# Tuning an antibody against a DUF718 domain protein

The surface this antibody covers is mostly helical: two stretches of helix, with a few neighboring loop residues, present a mix of charged and hydrophobic side chains. It belongs to a fungal DUF718 domain protein, shown here as what may be a single domain.

Target sequence: MWKPHAPPPTRVTKSPDPEPKRAVRRIAQIVKLKPEFVSKYKEVHAAVWPEVLEQIKACNIEDYSIFHDAGTGILFASFKYVGNDYTSDMERMRENPKVKEWWAMTDGFQESFVPGAHSSESGPPWWREVEEVFYLE

Starting antibody variable regions: VH: EVQLVESGGGLVQPGGSLRLSCAASGFDFDINEIHWVRQAPGKGLEWVASIDNDDRLISYADSVKGRFTISADTSKNTAYLQMNSLRAEDTAVYYCARLIFSEETYWGQGTLVTVSS VL: DIQMTQSPSSLSASVGDRVTITCRASQSIFFFLAWYQQKPGKAPKLLIYSARSLASGVPSRFSGSRSGTDFTLTISSLQPEDFATYYCQQDLTDPYTFGQGTKVEIK

In silico complex, binder last:
């Protein structure tokens, strides 16, 4: 599954005294990429649909990266969530028709590690969330 | 500029073998996918085989599986199609092509293979 | 395997006519469809990629559209150089199958 890099939230702090930091949730996820679709996956992510990029930004996602390990076939995604209501923002993402179309395609390139997962649109999460074990600012 | 040049076609008897070559220039062969597509006289295009040099993925059409072998020599920027156990229905012009999902698809001019007794 | 059903197999048209060629995929291929033009004795030439995107150097009278698994190539005003055979190809997954072709002939 591809999730484009999200731009920062619309608010920018410019105060000489630092404003309190926004709550930041760091999320890391894995899914398997089918080997026959590695080239196709890279190709489509070189030109992600603007509507998908805009929705990711609107849902308060920043610093979004997807990494591929060819040896294991694993895709590693990480991003920061900087919004106030993660559940609500992810519901808005899932309701967007362009995001649904994008996910239907990328789900076809991938195999989920999550038992019972069938799609990114509904049911158990398609990408398996993994635990953060170290962070350095 | 991208250029693909096929060679190795000719007349061969049924059951015989031929090796086609596709010499590429003007792009990085190591990260590209090369396809063979054939066209029988008066007929449409038929995809035959592909090799993805980056991921080393190889695929064949059912009609040639077990008889044809696609390979590449990246040091020579050349792809090959080894065709064994040739049949009359393999008679075609064979094209090599770079068929990726953008405006950068490129085709050679083709090489004729005739399988006839 | 994904079957690509192309219609019509041939058509006759006059210069200036609007020509429409269709291609149906047997299952979803999203936008992974290309259209090619082929003239006798020549390699195919790419016209449309990603279902709707015009390839470089291709005249704007050519356009592609998609509705589900149905794809259309349109020539808005046929020119003398457009008399050729046209093929669709799905490029989602192997085998990367072609439609059987549509021959566009002068009326």
């Amino acid at each position: 599954m591809w999730k484009p890099h999200a731009p920062p939230p619309t608010r920018v702090t410019k105060s000489p005294d630092p404003e309190p930091k926004r709550a930041v949730r760091r999320i890391a996820q894995i899914v398997k990429l089918k080997p026959e679709f590695v080239s196709k996956y890279k190709e489509v992510h070189a030109a992600v649909w603007p509507e998908v990029l805009e929705q990711i930004k609107a849902c308060n996602i920043e610093d979004y990266s997807i990494f591929h390990d060819a040896g294991t076939g694993i895709l590693f995604a990480s991003f920061k969530y900087v919004g106030n209501d993660y559940t609500s923002d992810m519901e808005r993402m899932r309701e967007n028709p362009k995001v649904k179309e994008w996910w239907a395609m990328t789900d076809g390139f991938q195999e989920s590690f999550v038992p019972g997962a069938h799609s990114s649109e509904s049911g158990p999460p398609w990408w398996r969330e993994v635990e953060e074990v170290f962070y350095l600012e | 500029e991208v250029q693909l040049v096929e060679s190795g076609g000719g007349l061969v008897q049924p059951g015989g073998s031929l090796r086609l070559s596709c010499a590429a220039s003007g792009f990085d062969f190591d990260i590209n996918e090369i396809h063979w597509v054939r066209q029988a006289p008066g007929k449409g295009l038929e995809w035959v085989a592909s090799i993805d040099n980056d991921d080393r993925l190889i695929s064949y059409a059912d009609s040639v599986k077990g008889r044809f072998t696609i390979s590449a020599d990246t040091s020579k920027n050349t792809a090959y199609l080894q065709m064994n156990s040739l049949r009359a229905e393999d008679t075609a012009v064979y094209y090599c092509a770079r068929l990726i999902f953008s405006e950068e698809t490129y085709w050679g001019q083709g090489t004729l293979v005739t399988v006839s007794s | 395997d994904i079957q690509m059903t192309q219609s019509p197999s041939s058509l006759s048209a006059s210069v200036g006519d609007r020509v429409t060629i269709t291609c149906r995929a047997s299952q979803s291929i999203f936008f992974f469809l290309a259209w090619y033009q082929q003239k006798p004795g020549k390699a195919p030439k790419l016209l449309i990629y990603s279902a709707r995107s015009l390839a470089s150097g291709v005249p704007s009278r050519f356009s592609g559209s998609r509705s589900g698994t149905d794809f259309t190539l349109t020539i808005s005003s046929l020119q003398p150089e457009d008399f050729a055979t046209y093929y669709c190809q799905q490029d989602l997954t192997d085998p990367y199958t072609f439609g059987q072709g549509t021959k566009v002939e002068i009326k």

Numbering runs sequentially along each chain. All structures and effects on binding were computed from a model's assessment of the interface, and none was measured.

At the start, the heavy chain lay along target residues E36 to E43. The light chain reached target K40, V44 and W49, along with the helix running from E101 to F109. Each mutant was built on the best design so far and compared with it.

## 1. Heavy F101Y

Heavy F101, in CDR-H3, rested against target E43 and hydrogen-bonded to it through the backbone. Tyrosine left predicted affinity about the same and was not kept. The new residue only grazed E43, suggesting that close contact there mattered little.

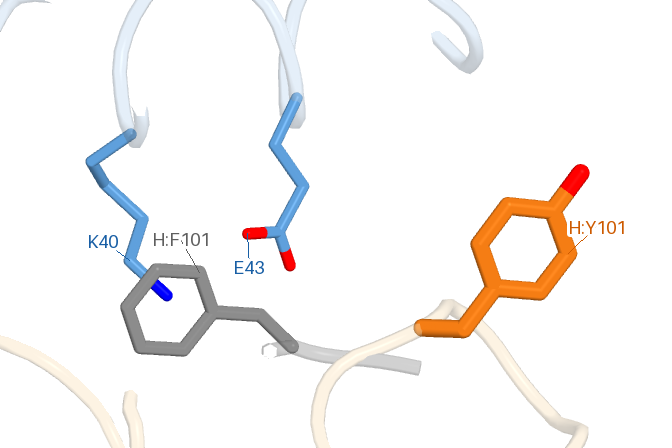
Heavy F101Y near target K40 and E43, with the old side chain in gray, the new one in orange and target residues in blue. The close-ups each come from a single predicted structure, whose polar contacts are dashed; only those that persist from model to model count as bonds in the text.

## 2. Light L92W

Light L92, in CDR-L3, packed against target F109. With tryptophan in its place, predicted affinity fell. The model could not place this mutant reliably, so crowding by the larger ring is only a possible explanation.

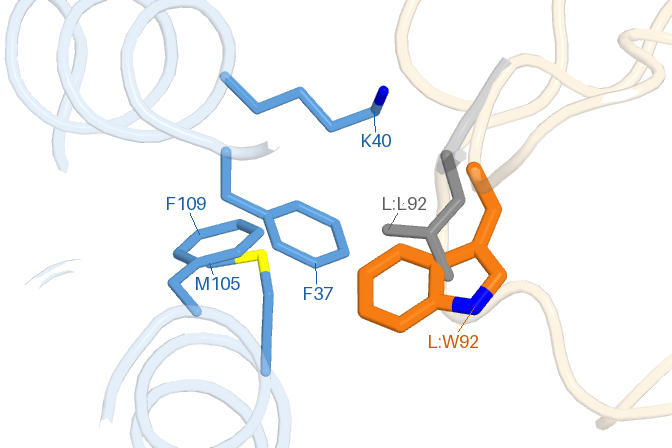
Light L92W with target F37, K40, M105 and F109.

## 3. Heavy F101R

This substitution put a positive charge where heavy F101 had leaned on the acidic target E43. It was predicted to be harmless, without being helpful, and was set aside. Arginine did form a salt bridge with E43, but the cost of shedding water may have offset the attraction.

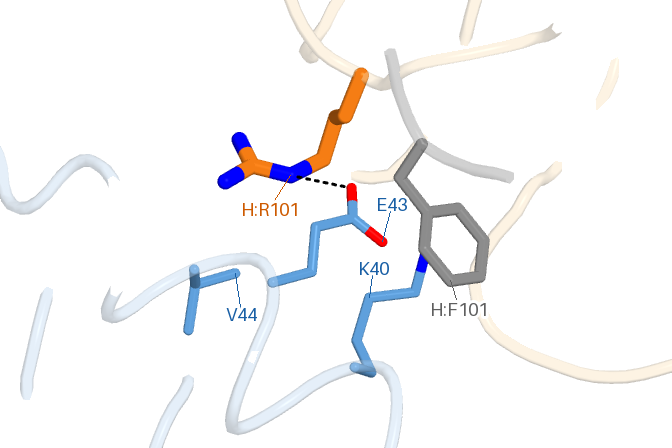
Heavy F101R beside target K40, E43 and V44.

## 4. Light L92I

Light L92, the neighbor of target F109, was exchanged for its isomer isoleucine. The change was expected to reduce affinity, and no dependable binding pose emerged. Since a larger residue and an equally sized one had both lost ground, leucine's particular shape may be what suits this spot.

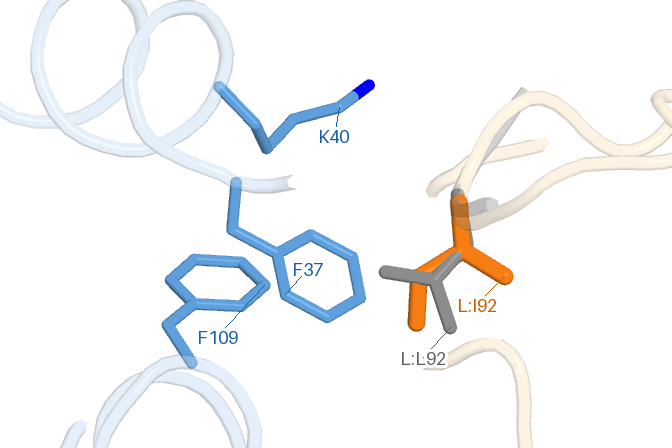
Light L92I, overlaid on the earlier design's pose, with target F37, K40 and F109.

## 5. Heavy D55Y

Heavy D55, in CDR-H2, touched target V38 and hydrogen-bonded to target S39. Predicted affinity rose with tyrosine, making this the best design so far.

Heavy Y55 kept the contact with V38, although both it and heavy D52 now lacked a bond to S39. Elsewhere, the backbone of light L92 gained a hydrogen bond to target K40. An aromatic ring is plausibly a better neighbor for a hydrophobic valine than a charged carboxylate is.

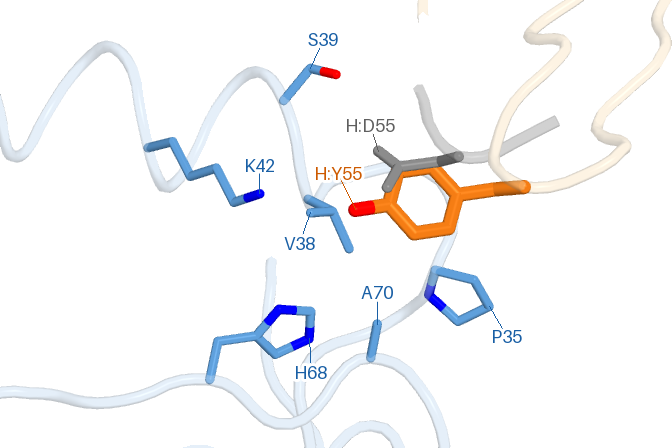
Heavy D55Y among target P35, V38, S39 and K42.

## 6. Heavy F101I and light D91E

Heavy F101 lay against target E43, while light D91 used its backbone to hydrogen-bond to target K40. Replacing both made no real difference to predicted affinity, and neither substitution was retained.

Heavy I101 packed on E43 and bonded to it through the backbone, and heavy D52 recovered its bond to target S39. Light E91 preserved the link to K40, as a backbone interaction can when the side chain changes.

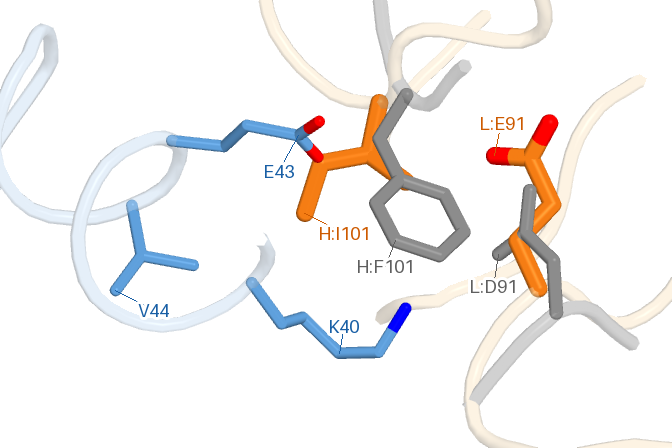
Heavy F101I and light D91E with target K40, E43 and V44.

## 7. Light A55G

Light A55, in CDR-L2, had no lasting contact with the target. Trimming it to glycine was predicted to be neutral, so alanine stayed. Glycine made no steady contact either, which probably explains the indifference.

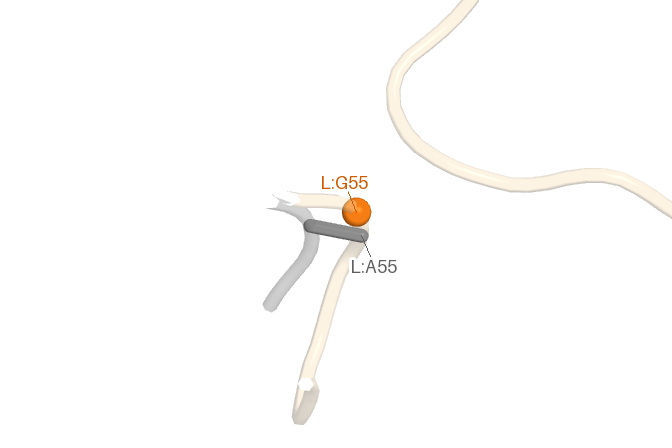
Light A55G, with no target residue near enough to be drawn.

## 8. Heavy L57I and heavy F101I

Heavy L57 packed against target E36, and heavy F101 against target E43. With isoleucine at both positions, predicted affinity held level, and the pair was dropped. Each isoleucine took over its predecessor's contact, and heavy D52 again bonded to target S39. Other hydrophobic shapes apparently could do the same jobs.

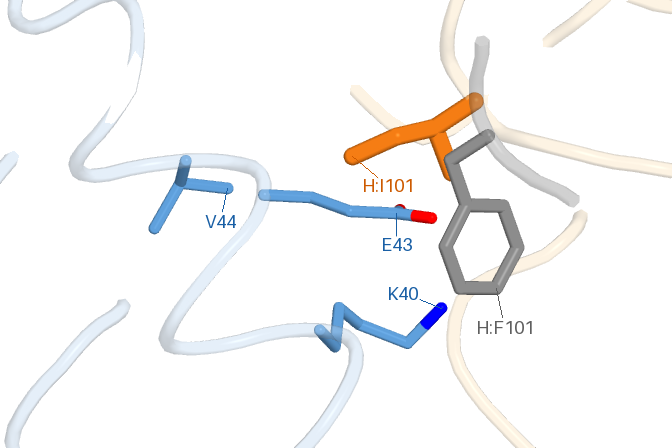
Heavy F101I next to target K40, E43 and V44.

## 9. Light F30Y and light F31I

These neighbors in CDR-L1 covered a hydrophobic patch: light F30 sat on target A104 and M105, and light F31 on target V44, W49 and M105. The double substitution was predicted to be harmful. Its pose was too uncertain to interpret, and the loss cannot be assigned to either change alone.

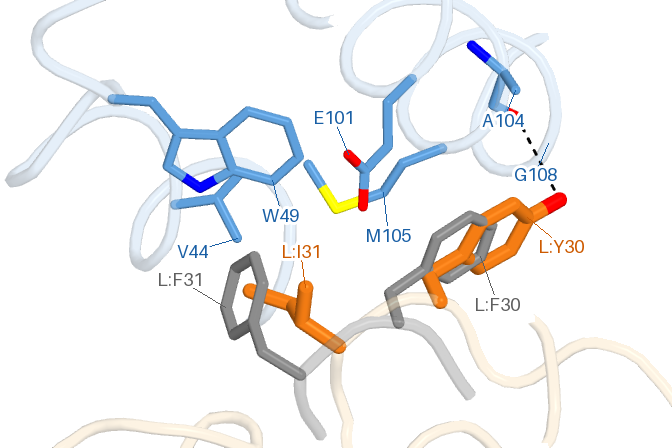
Light F30Y and F31I with target V44, W49, A104 and M105.

## 10. Light F30L

Here only light F30, the ring over target A104 and M105, was replaced. Leucine sent predicted affinity sharply down. The model found no convincing pose, but the result suggests that hydrophobic character alone was not enough.

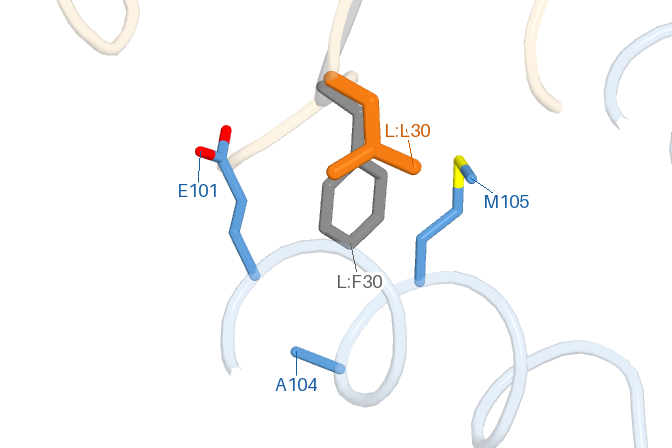
Light F30L, superimposed on the earlier design's pose, with target E101, A104 and M105.

## 11. Light F30V

Valine offered a smaller, branched alternative to light F30 against target A104 and M105. It was expected to reduce affinity greatly, and again the pose was unresolved. Both aliphatic replacements may have lacked the reach and broad face that phenylalanine laid on this helix.

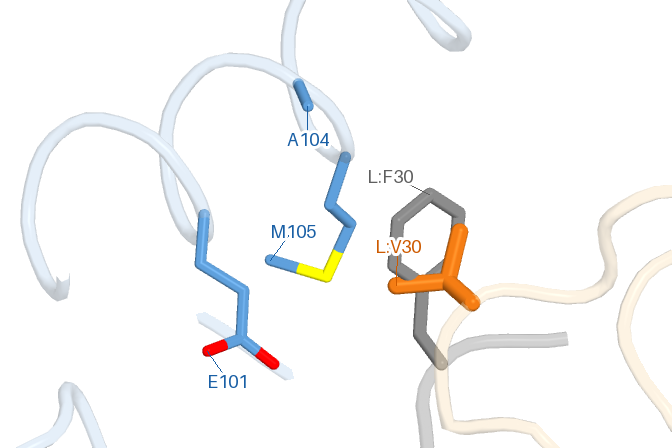
Light F30V near target E101, A104 and M105.

## 12. Light F31Y

This substitution added a hydroxyl to light F31, which touched target V44, W49 and M105. It was predicted to be helpful, and the mutant became the best design so far.

Light Y31 stayed on W49, gave up V44 and M105, and hydrogen-bonded to target K98. Light F30 also picked up contact with target E101, although light R66 now sat near the similarly charged K98. Tyrosine probably suited this border between aromatic and polar surface because it could engage both.

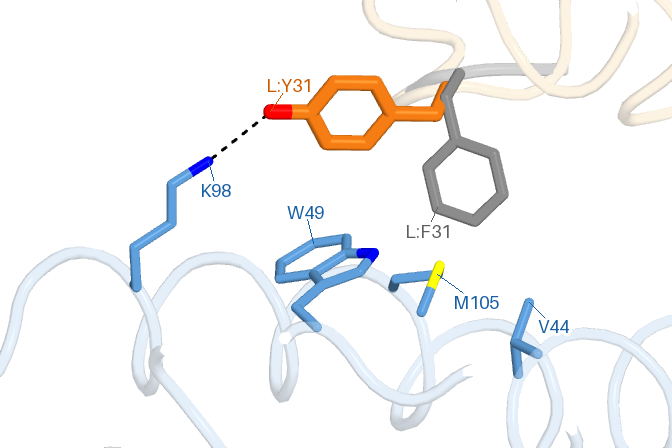
Light F31Y with target V44, W49, K98 and M105.

## 13. Heavy F101K

By now heavy F101 only brushed target E43. Predicted affinity fell when lysine replaced it, so phenylalanine remained. Despite its complementary charge, lysine found no stable partner on the target. The contacts do not really explain why it fared worse than arginine, which had been tested in an earlier design.

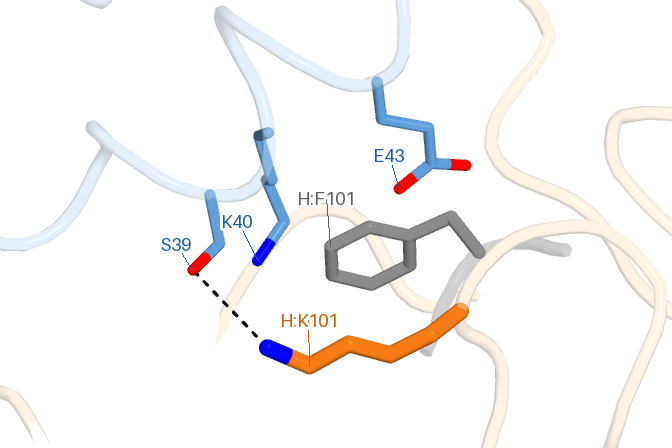
Heavy F101K with target S39, K40 and E43.

## 14. Heavy Y55L and light F30Y

Heavy Y55 rested on target V38, and light F30 spanned target E101, A104 and M105. Changing them together was predicted to be very harmful.

Heavy L55 left V38 and scarcely reached target S39, while light Y30 held on to M105 alone. Light Y31 traded its bond to target K98 for contact with M105, and light R66 moved away from K98. Light D91 gained a salt bridge to target K40, evidently too little to compensate. Poorer packing is a likely cause, though either substitution could be responsible.

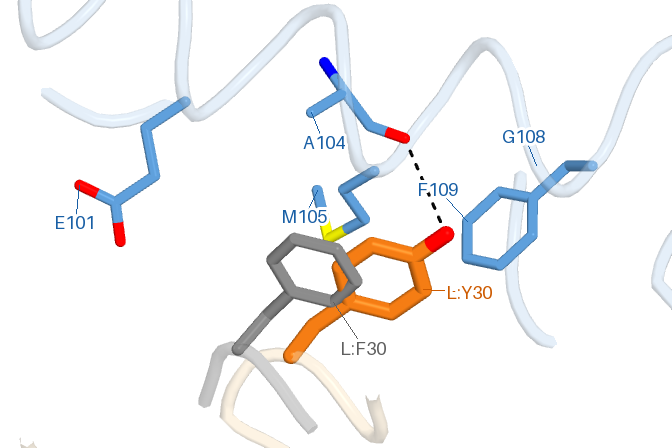
Light F30Y with target E101, A104, M105 and F109.

## 15. Light Y31R

Light Y31 packed on target W49 and hydrogen-bonded to target K98. Arginine here was expected to reduce affinity and was not adopted.

It still touched W49, but placed a positive charge beside K98, so repulsion probably replaced a favorable bond. Light F30 also lost contact with target E101. A new hydrogen bond from heavy Y55 to target K42, and the withdrawal of light R66 from K98, did not make up the difference.

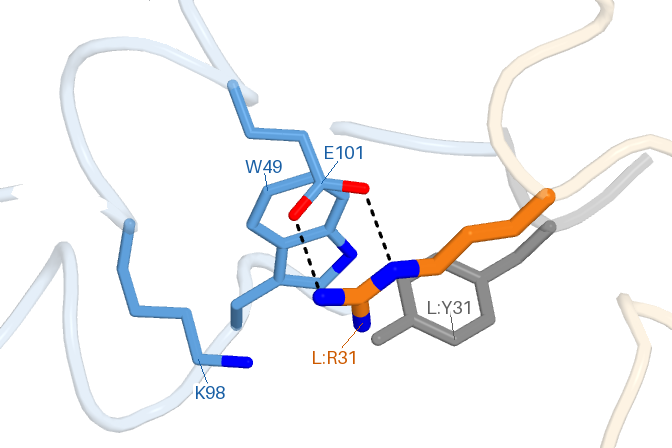
Light Y31R beside target W49, K98 and E101.

## 16. Heavy L57V and light D94T

Heavy L57 lay against target E36, whereas light D94, in CDR-L3, had no steady target contact. Together, the substitutions were expected to enhance affinity, and both were kept.

Heavy V57 touched target P35 as well as E36, and heavy Y55 gained a hydrogen bond to target K42. Light T94 still made no lasting contact. A snugger fit of CDR-H2 may have helped, but so may removing the light chain charge, and this mutant could not separate the two.

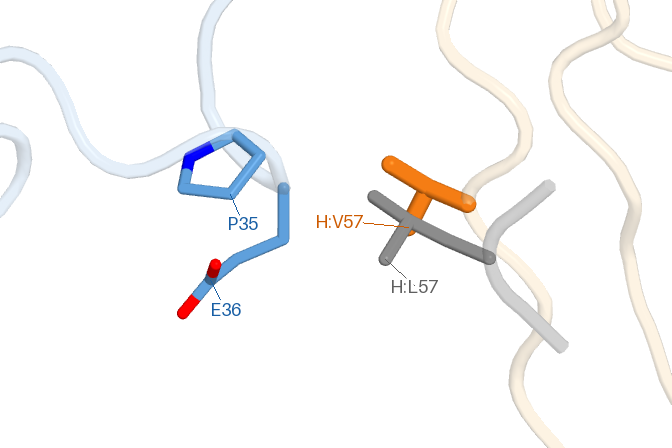
Heavy L57V against target P35 and E36.

## What this target wants

The best design overall carried heavy D55Y and L57V with light F31Y and D94T. Its predicted affinity was far above that of the starting antibody, though confidence in the modelled interface was only moderate.

Final sequence: VH: EVQLVESGGGLVQPGGSLRLSCAASGFDFDINEIHWVRQAPGKGLEWVASIDNDYRVISYADSVKGRFTISADTSKNTAYLQMNSLRAEDTAVYYCARLIFSEETYWGQGTLVTVSS VL: DIQMTQSPSSLSASVGDRVTITCRASQSIFYFLAWYQQKPGKAPKLLIYSARSLASGVPSRFSGSRSGTDFTLTISSLQPEDFATYYCQQDLTTPYTFGQGTKVEIK

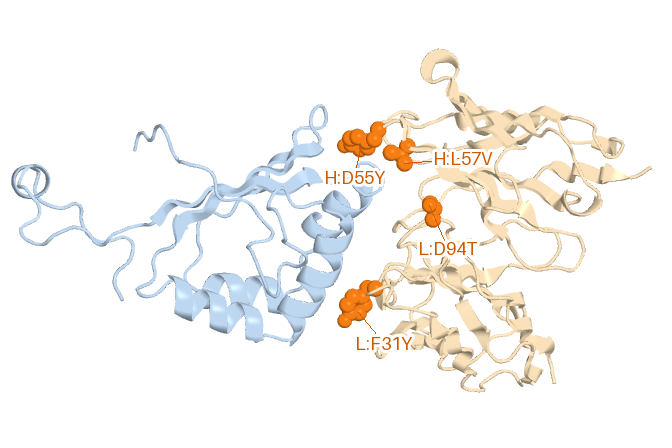
The final complex, with the target in pale blue, the antibody in pale orange and side chains that differ from the start as orange spheres.

The predictions favor a hydrophobic core supplied by the light chain: phenylalanine at light 30 over target A104 and M105, and leucine at light 92 against target F109. Light F32, never varied, sat on target K40, V44, M105 and F109. At the edge of this patch they favor tyrosine at light 31, with its ring on target W49 and its hydroxyl available to K98.

On the heavy chain, they favor tyrosine at 55, beside target V38 and K42. A compact hydrophobic residue fits at heavy 57, near target P35 and E36, although valine was only tested together with light D94T. Polar contacts completed the final interface, including heavy D52 with target S39, light R66 with target E101, and light Y96 and the light D91 backbone with target K40.

The predictions argue against smaller aliphatic residues at light 30, tryptophan or isoleucine at light 92, and arginine at light 31 facing target K98. Heavy 101 tolerated several side chains, though not lysine, and even a salt bridge from there to target E43 brought no predicted gain.